# An antibody Fv against a Planctomycetia integron gene cassette protein

## The starting interface

The target is an integron gene cassette protein from Planctomycetia, possibly a single domain of it.

Target sequence: MTETLHNGWTLRFRPNVHMYCHELTATRGDHELQVSCEDMPSGGVGIWPYSLEFDTATYADLLVALRSWAADLDADYRLYVSRDEFETN

Starting Fv: VH: QVQLQQSGPGLVKPSQTLSLTCGISGDSISNNIDIWNWLRQSPSRGLEWLGRTNYSGSFDNDYAVSMKSRITINPDTSRNQFSLQLNSVTPEDTAVYYCARFGGSPRYRGDDELQVWGRGTLVTVSS VL: QSVLTQPPSASGTPGQRVTISCSGSSSNIFGGNFNWYQQVPGKPPKLLIYYNDIRPSGVSDRFSGSKSGTSASLAISGLQSEDEADYYCEAYDSKQSVVVFGGGTKLTVL

Folding the sequences together gives this model.
């Protein structure tokens, strides 16, 4: 388990909690969220923040944090910002 | 080749603690890619996941919501095993208990090695 | 909390195609990773399908999986007497940090 700070968000990562599954928790002030994070069969790590419901400004700040965090990953990553993006790719 | 050897008593009295042990051969409990699980199965409840332990710098545990108040899973690196303790048992805890290794993903292992299950231990809770 | 619902039984005759459904709740992770297990009496469950539709090496291509939203389906083509077993679906609930199994489906080959 690791805990790092990105764009004002504390990101707690718990790898390998189940087959393919990781747990990524994002915390800032009163906000605490589970961000979907999984290994993909095609390779790399998928990150799916679009399951979260936030106002536009909070969501944009979270996406900056997630991109910064993902850039520190040892593996290829993919950040999916909408359901349509994941389902067409 | 990874193998799991289960041991523990098959009969436990109500209100006592159920204790089972799963020995691991062929790999380390502290590798950072595998997940070490306890499950159980009964005719009335089917297959139930009880909890897990896995290593990432330290051991982390999660338990089924219904079991959190009574369950402990203890990894033991020196003996390369992990145990299940379930307190305050009732006859509803009668089941076949399994330990299992779930691999994290095939990015680390071949997919024919993703899961290994113990043979199961019938535990009967009865007066 | 997530619940996975399966029909308690299914049946078919040799050579038929049979499907087993698994209906999940919206609390599963988007893209949901459904796993399927086959359990022959007297033995532990065996991983049959992982990540919705992938067969581990050694599993017959007569078995296939699919998902749509929070639901999954296991299909068995060319049904054989050896396919008579219990089948379980499974998914991870990331909000509760728990693994969830369906209630199981007993498949009878007639």
């Amino acid at each position: 388990m690791t805990e790092t700070l990105h764009n004002g968000w504390t990101l707690r990562f718990r790898p390998n909690v189940h087959m393919y599954c990781h747990e990524l928790t994002a915390t800032r002030g009163d906000h605490e969220l589970q961000v979907s994070c999984e290994d993909m069969p095609s390779g790399g790590v998928g990150i799916w923040p679009y399951s979260l419901e936030f106002d536009t400004a909070t969501y944009a700040d979270l996406l900056v944090a997630l991109r910064s965090w993902a850039a520190d990953l040892d593996a290829d990553y993919r950040l999916y910002v909408s359901r349509d993006e994941f389902e067409t790719n | 080749q990874v193998q799991l050897q289960q041991s523990g008593p098959g009969l436990v009295k109500p209100s006592q603690t159920l204790s089972l042990t799963c020995g691991i051969s062929g790999d380390s409990i502290s590798n950072n890619i595998d997940i070490w699980n306890w499950l159980r199965q009964s005719p009335s409840r089917g297959l139930e996941w009880l909890g897990r332990t896995n290593y990432s710098g330290s051991f982390d545990n999660d338990y089924a919501v219904s079991m959190k108040s009574r369950i402990t899973i203890n990894p033991d690196t020196s003996r390369n095993q992990f145990s299940l303790q379930l307190n305050s048992v009732t006859p509803e805890d009668t089941a076949v208990y399994y330990c299992a290794r779930f691999g994290g993903s095939p990015r680390y292992r071949g997919d024919d090695e993703l899961q290994v299950w113990g043979r199961g231990t019938l535990v009967t809770v009865s007066s | 909390q997530s619940v996975l619902t399966q029909p308690p039984s299914a049946s078919g005759t040799p050579g038929q195609r049979v499907t087993i459904s698994c209906s999940g709740s919206s609390s599963n992770i988007f893209g949901g990773n459904f796993n399927w297990y086959q359990q022959v009496p007297g033995k532990p469950p065996k991983l049959l399908i992982y990540y919705n539709d992938i067969r581990p090496s050694g599993v017959s291509d007569r078995f296939s999986g699919s998902k749509s939203g929070t639901s999954a389906s296991l299909a068995i083509s060319g049904l054989q007497s050896e396919d008579e077993a219990d089948y379980y679906c499974e998914a991870y609930d990331s909000k509760q940090s728990v693994v969830v199994f369906g209630g199981g489906t007993k498949l009878t080959v007639l």

The structures and binding effects described here, however plausible, are computed predictions and have not been measured. Residues are numbered sequentially along each chain, without an antibody numbering scheme.

The Fv sits over the target's N16–Y20 loop. Heavy-chain I35 and F102 and light-chain E90, Y92 and V99 surround target H18, while heavy-chain P106 and light-chain Y50 and Y51 lie against target Y20. Toward the edges, heavy-chain D62 forms a salt bridge with target R14, and heavy-chain R107 with target D39.

## CDR-L3 and the rim of the central loop

Light-chain S94R is predicted to boost binding. The serine only grazes target Q34, whereas arginine lies against target S36, hydrogen-bonds to the backbone of target H22 and forms a salt bridge with target E38. Its reach and positive charge probably suit this acidic spot. The variant becomes the running best.

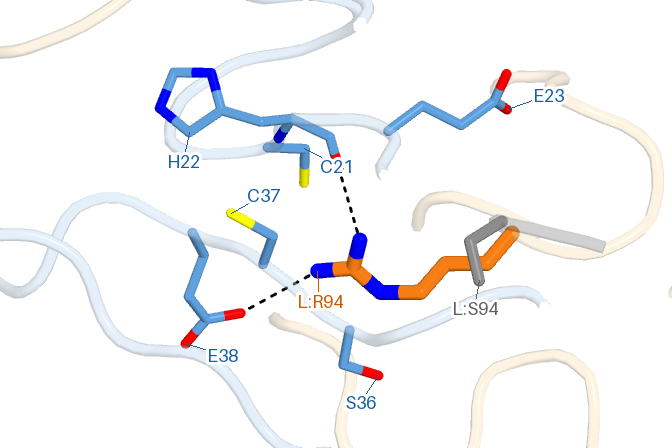
Light-chain S94R near target H22, S36 and E38, with the old side chain in gray, the new one in orange and target residues in blue. Dashes in these pictures mark polar contacts in a single prediction; the text counts only contacts that most of the models share.

Heavy-chain I35L and S105Y with light-chain S97K are predicted to be neutral. The leucine adds contact with target V17, and the tyrosine reaches beyond target D39 to N16 and H22. The lysine trades a hydrogen bond to target E23 for a salt bridge, but also approaches the positive target R12 and R14, which may cancel the benefit. None is kept.

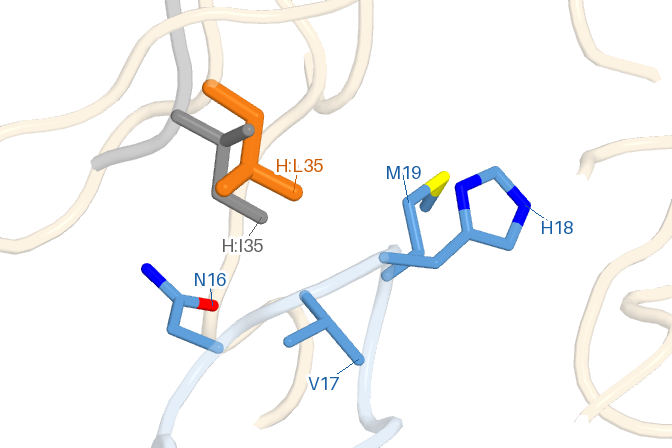
Heavy-chain I35L beside target N16, V17 and H18.

## The light chain around target Y20

Light-chain Y51L leaves the ranking about where it was. Leucine preserves the packing against target Y20 and P41 but gives up the tyrosine's contact and hydrogen bond with target E38. Nonpolar packing may be enough here, though the tyrosine stays in the running best.

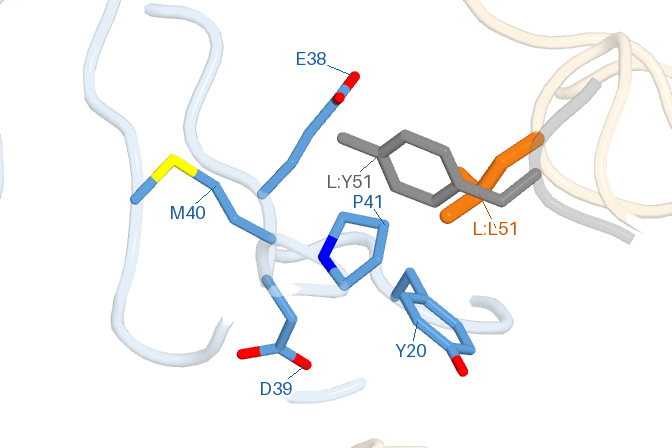
Light-chain Y51L with target Y20, E38 and P41.

Predicted binding is also essentially unchanged by light-chain N35T. The asparagine only brushes target H18 and M19, and threonine makes no lasting contact, so there seems little to lose in this setting. The asparagine is retained.

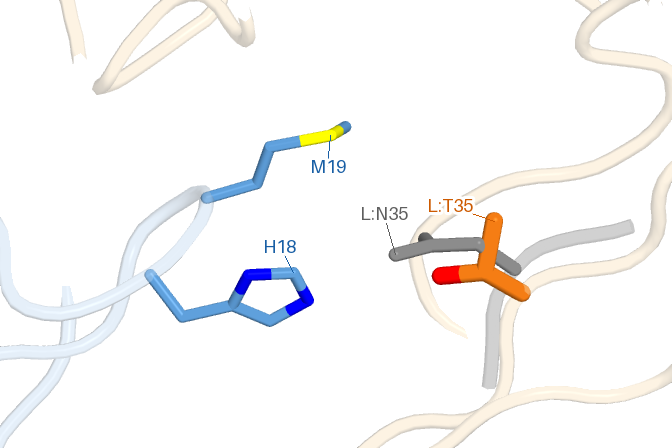
Light-chain N35T near target H18 and M19.

## The loops facing target N16 and E23

Together, heavy-chain G104N and light-chain R94V rank level with the running best and are not adopted. The asparagine keeps the backbone hydrogen bond to target Y20 and adds packing and a hydrogen bond at target N16. The valine loses the arginine's contacts, including the salt bridge to target E38. A gain may offset a loss, but the pair cannot establish that.

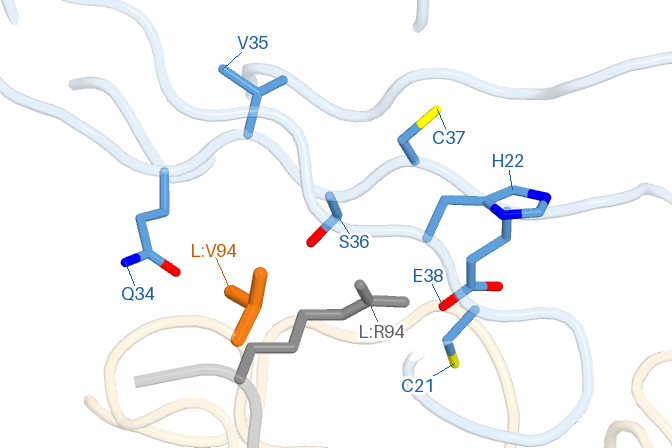
Light-chain R94V near target Q34, S36 and E38.

Heavy-chain N32S with light-chain S97F is predicted to be neutral, and neither carries forward. The heavy-chain serine preserves a backbone hydrogen bond to target N16. The phenylalanine replaces a hydrogen bond to target E23 with packing against target E23 and Q34, apparently an even exchange.

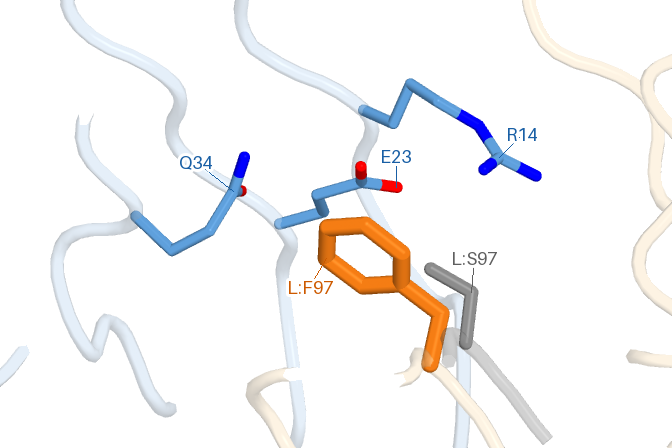
Light-chain S97F beside target E23 and Q34.

## CDR-H2, CDR-H3 and CDR-L1

Heavy-chain R52F with light-chain F30G ranks higher, and the pair enters the running best. Phenylalanine at heavy-chain 52 still rests on target V17. It gives up a hydrogen bond to that residue's backbone but removes a positive charge next to target R14. Light-chain 30 has no steady contact before or after, yet neighbouring G31 gains backbone hydrogen bonds to target S36 and W48. Reduced repulsion, a more adaptable loop or both could explain the result.

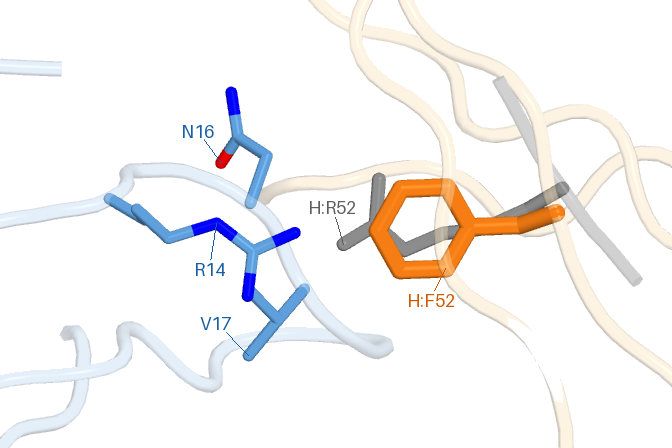
Heavy-chain R52F with target R14, N16 and V17.

Combining heavy-chain R107P and light-chain N35K has no clear effect on predicted binding. Proline forfeits the salt bridge to target D39. The light-chain asparagine by now packs against and hydrogen-bonds to target Y20, and lysine does the same while also reaching target H18 and M19. These effects may balance, and the running best stands.

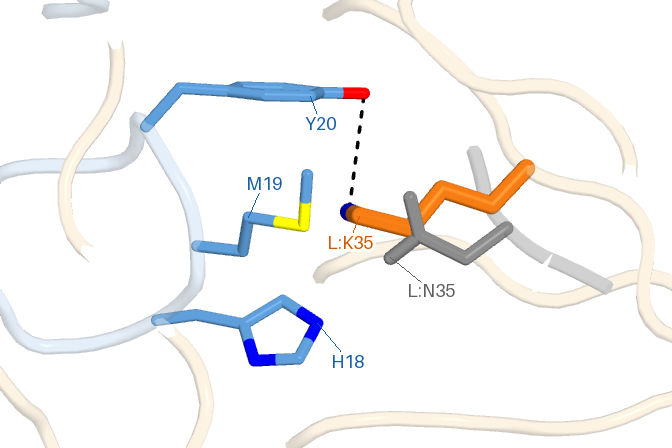
Light-chain N35K among target H18, M19 and Y20.

Heavy-chain G103R and light-chain F34H are likewise predicted to be neutral and are set aside. Arginine, like glycine, scarcely meets target M19 and Y20. Light-chain 34 hydrogen-bonds to target Y20 through its backbone, which either side chain allows.

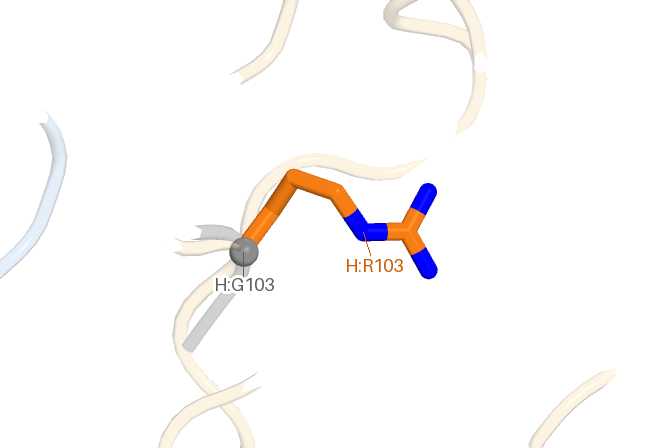
Heavy-chain G103R, with no target residue close enough to be drawn.

The variant with heavy-chain G103F and light-chain G31V ranks about the same, so both glycines stay. The phenylalanine only skims target M19, again suggesting that bulk at this position finds little to grip. The valine keeps the backbone hydrogen bond to target S36 and loses the one to target W48, at no evident net cost.

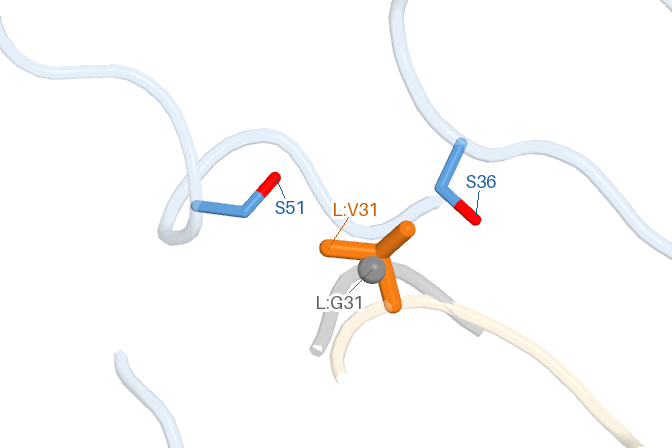
Light-chain G31V near target S36 and S51.

On its own, light-chain N33H is predicted to be neutral. Histidine keeps the asparagine's packing on target Y20 and hydrogen bonds to target E38. It adds a backbone hydrogen bond to target Y20 and packing against target E38 and W48. However, heavy-chain R107 loses its salt bridge to target D39, perhaps offsetting these gains. The running best is unchanged.

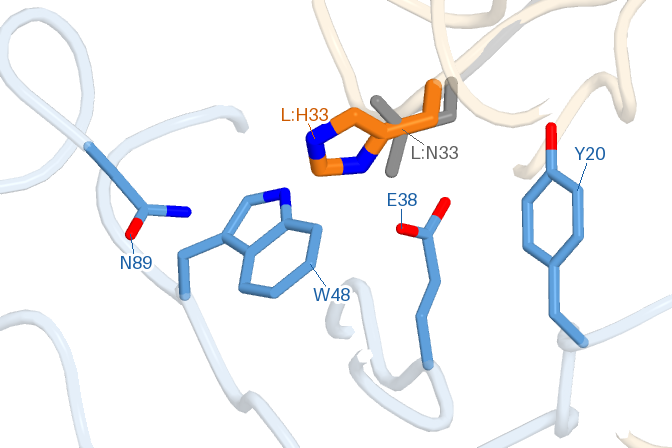
Light-chain N33H with target Y20, E38 and W48.

Heavy-chain G104L with light-chain G31Q and G32D is predicted to be deleterious and is dropped. The leucine adds packing on target N16 and retains the backbone bond to target Y20. The glutamine loses the backbone bond to target W48, but so did valine in a neutral variant. The aspartate is the likelier cause, since it puts a negative charge beside target E38 where glycine made little contact, although this variant does not isolate it.

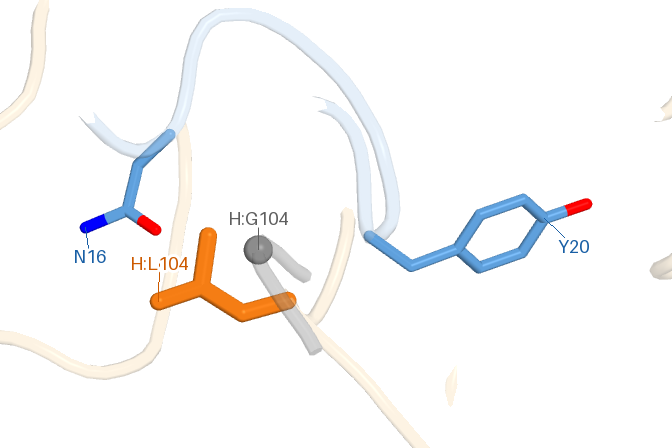
Heavy-chain G104L beside target N16 and Y20.

Heavy-chain N54H neither raises nor lowers the ranking appreciably. Asparagine hydrogen-bonds to the backbone of target N16, while histidine bonds to and packs against that same residue. Either polar side chain seems adequate, and the asparagine remains.

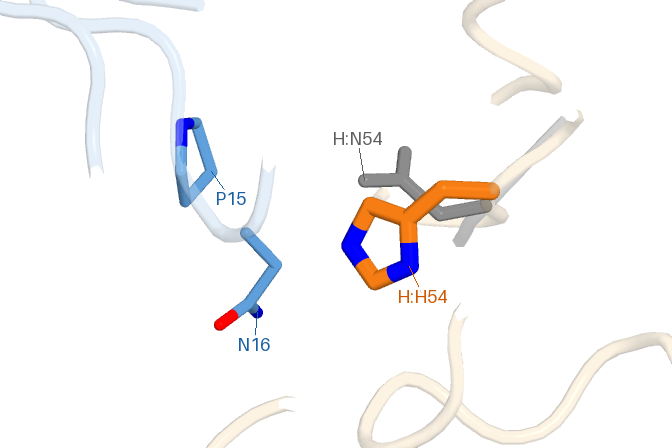
Heavy-chain N54H near target P15 and N16.

## The light chain between target E38 and the helix

Light-chain N33H, Y51L and D53N together are predicted to be beneficial and become part of the running best. The histidine hydrogen-bonds to target Y20 and E38, and this time packs against target M40 and F86 as well as Y20. The leucine keeps contact with target Y20 and P41 but releases target D39. Position 53 makes no steady contact as either residue. Elsewhere, light-chain G30 and K67 reach R83 and E87 on the target's helix.

N33H and Y51L were each neutral alone, the latter in an earlier background. The smaller leucine may let the histidine settle differently, or removing a negative charge may help near this acidic surface. No single change can take the credit.

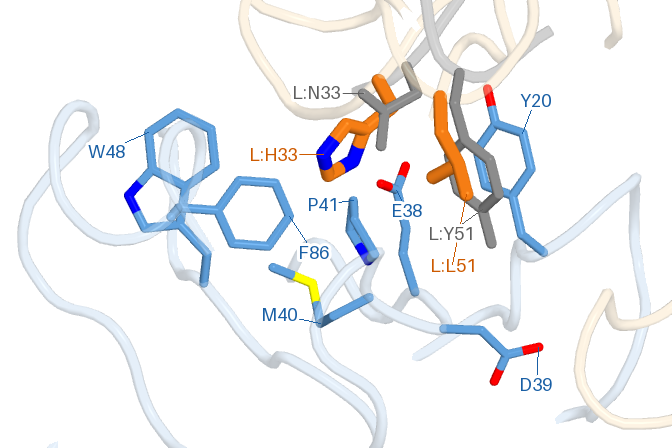
Light-chain N33H and Y51L with target Y20, E38, M40, P41 and F86.

Light-chain G32Y, R94T and S97H are predicted to diminish binding sharply, and none is kept. Where glycine made only glancing contacts, tyrosine lies against target C21, S36 and E38 and bonds to the backbone of target H22. The threonine touches target Q34 but loses the salt bridge to target E38, while the histidine preserves the hydrogen bond to target E23. Hydrogen bonds from heavy-chain G104 and S105 and light-chain G30 also disappear. An earlier variant lost the arginine without a net penalty, so the bulky tyrosine may be unseating the loops, but the cause remains uncertain.

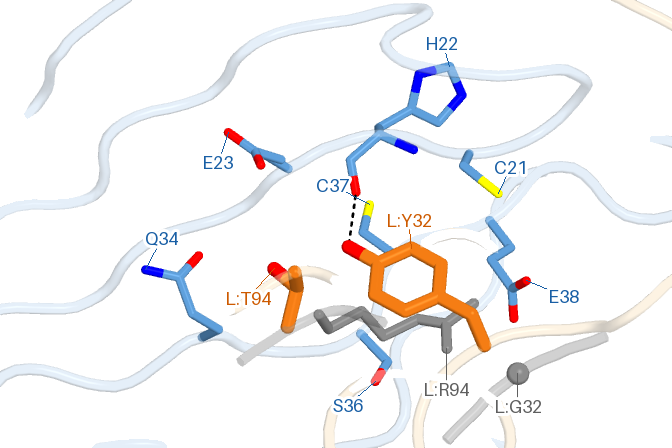
Light-chain G32Y and R94T with target C21, H22, Q34, S36 and E38.

## The resulting complex

The best design overall carries heavy-chain R52F and light-chain F30G, N33H, Y51L, D53N and S94R. It ranks far higher than the start, and its interface is predicted with confidence.

Final Fv: VH: QVQLQQSGPGLVKPSQTLSLTCGISGDSISNNIDIWNWLRQSPSRGLEWLGFTNYSGSFDNDYAVSMKSRITINPDTSRNQFSLQLNSVTPEDTAVYYCARFGGSPRYRGDDELQVWGRGTLVTVSS VL: QSVLTQPPSASGTPGQRVTISCSGSSSNIGGGHFNWYQQVPGKPPKLLIYLNNIRPSGVSDRFSGSKSGTSASLAISGLQSEDEADYYCEAYDRKQSVVVFGGGTKLTVL

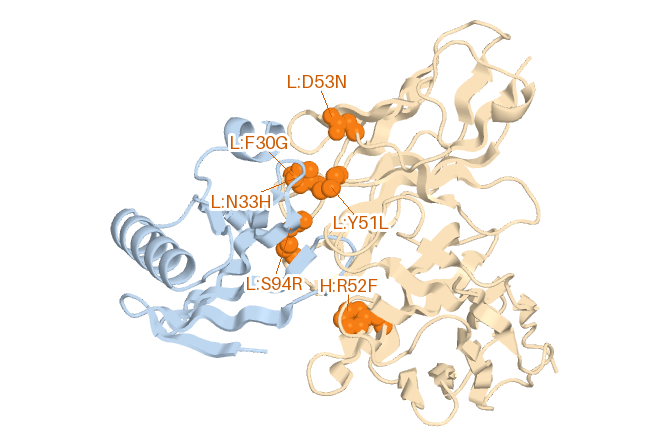
The final complex, with the target in pale blue, the Fv in pale orange and side chains that differ from the start as orange spheres.

## What the target wants

The predictions favor enclosing the target's N16–Y20 loop. Target H18 is held by nonpolar and aromatic side chains at heavy-chain 35 and 102 and light-chain 92 and 99, plus a hydrogen bond from light-chain E90. Target Y20 takes packing from heavy-chain P106 and light-chain 50 and 51, and backbone hydrogen bonds from heavy-chain 104 and light-chain 33 and 34.

Around this core, the predictions favor complementary charge: arginine at light-chain 94 for target E38, and acidic heavy-chain 60 and 62 with an uncharged, nonpolar residue at heavy-chain 52 near target R14. Glycine at light-chain 30 and histidine at 33, in the company of L51 and N53, go with an interface that extends to the target's helix.

Light-chain 32 is best left as glycine. Both variants that put an acidic or bulky residue there rank lower, though each carries other changes. Extra bulk at heavy-chain 103 or light-chain 97 shows no predicted benefit in the combinations tried.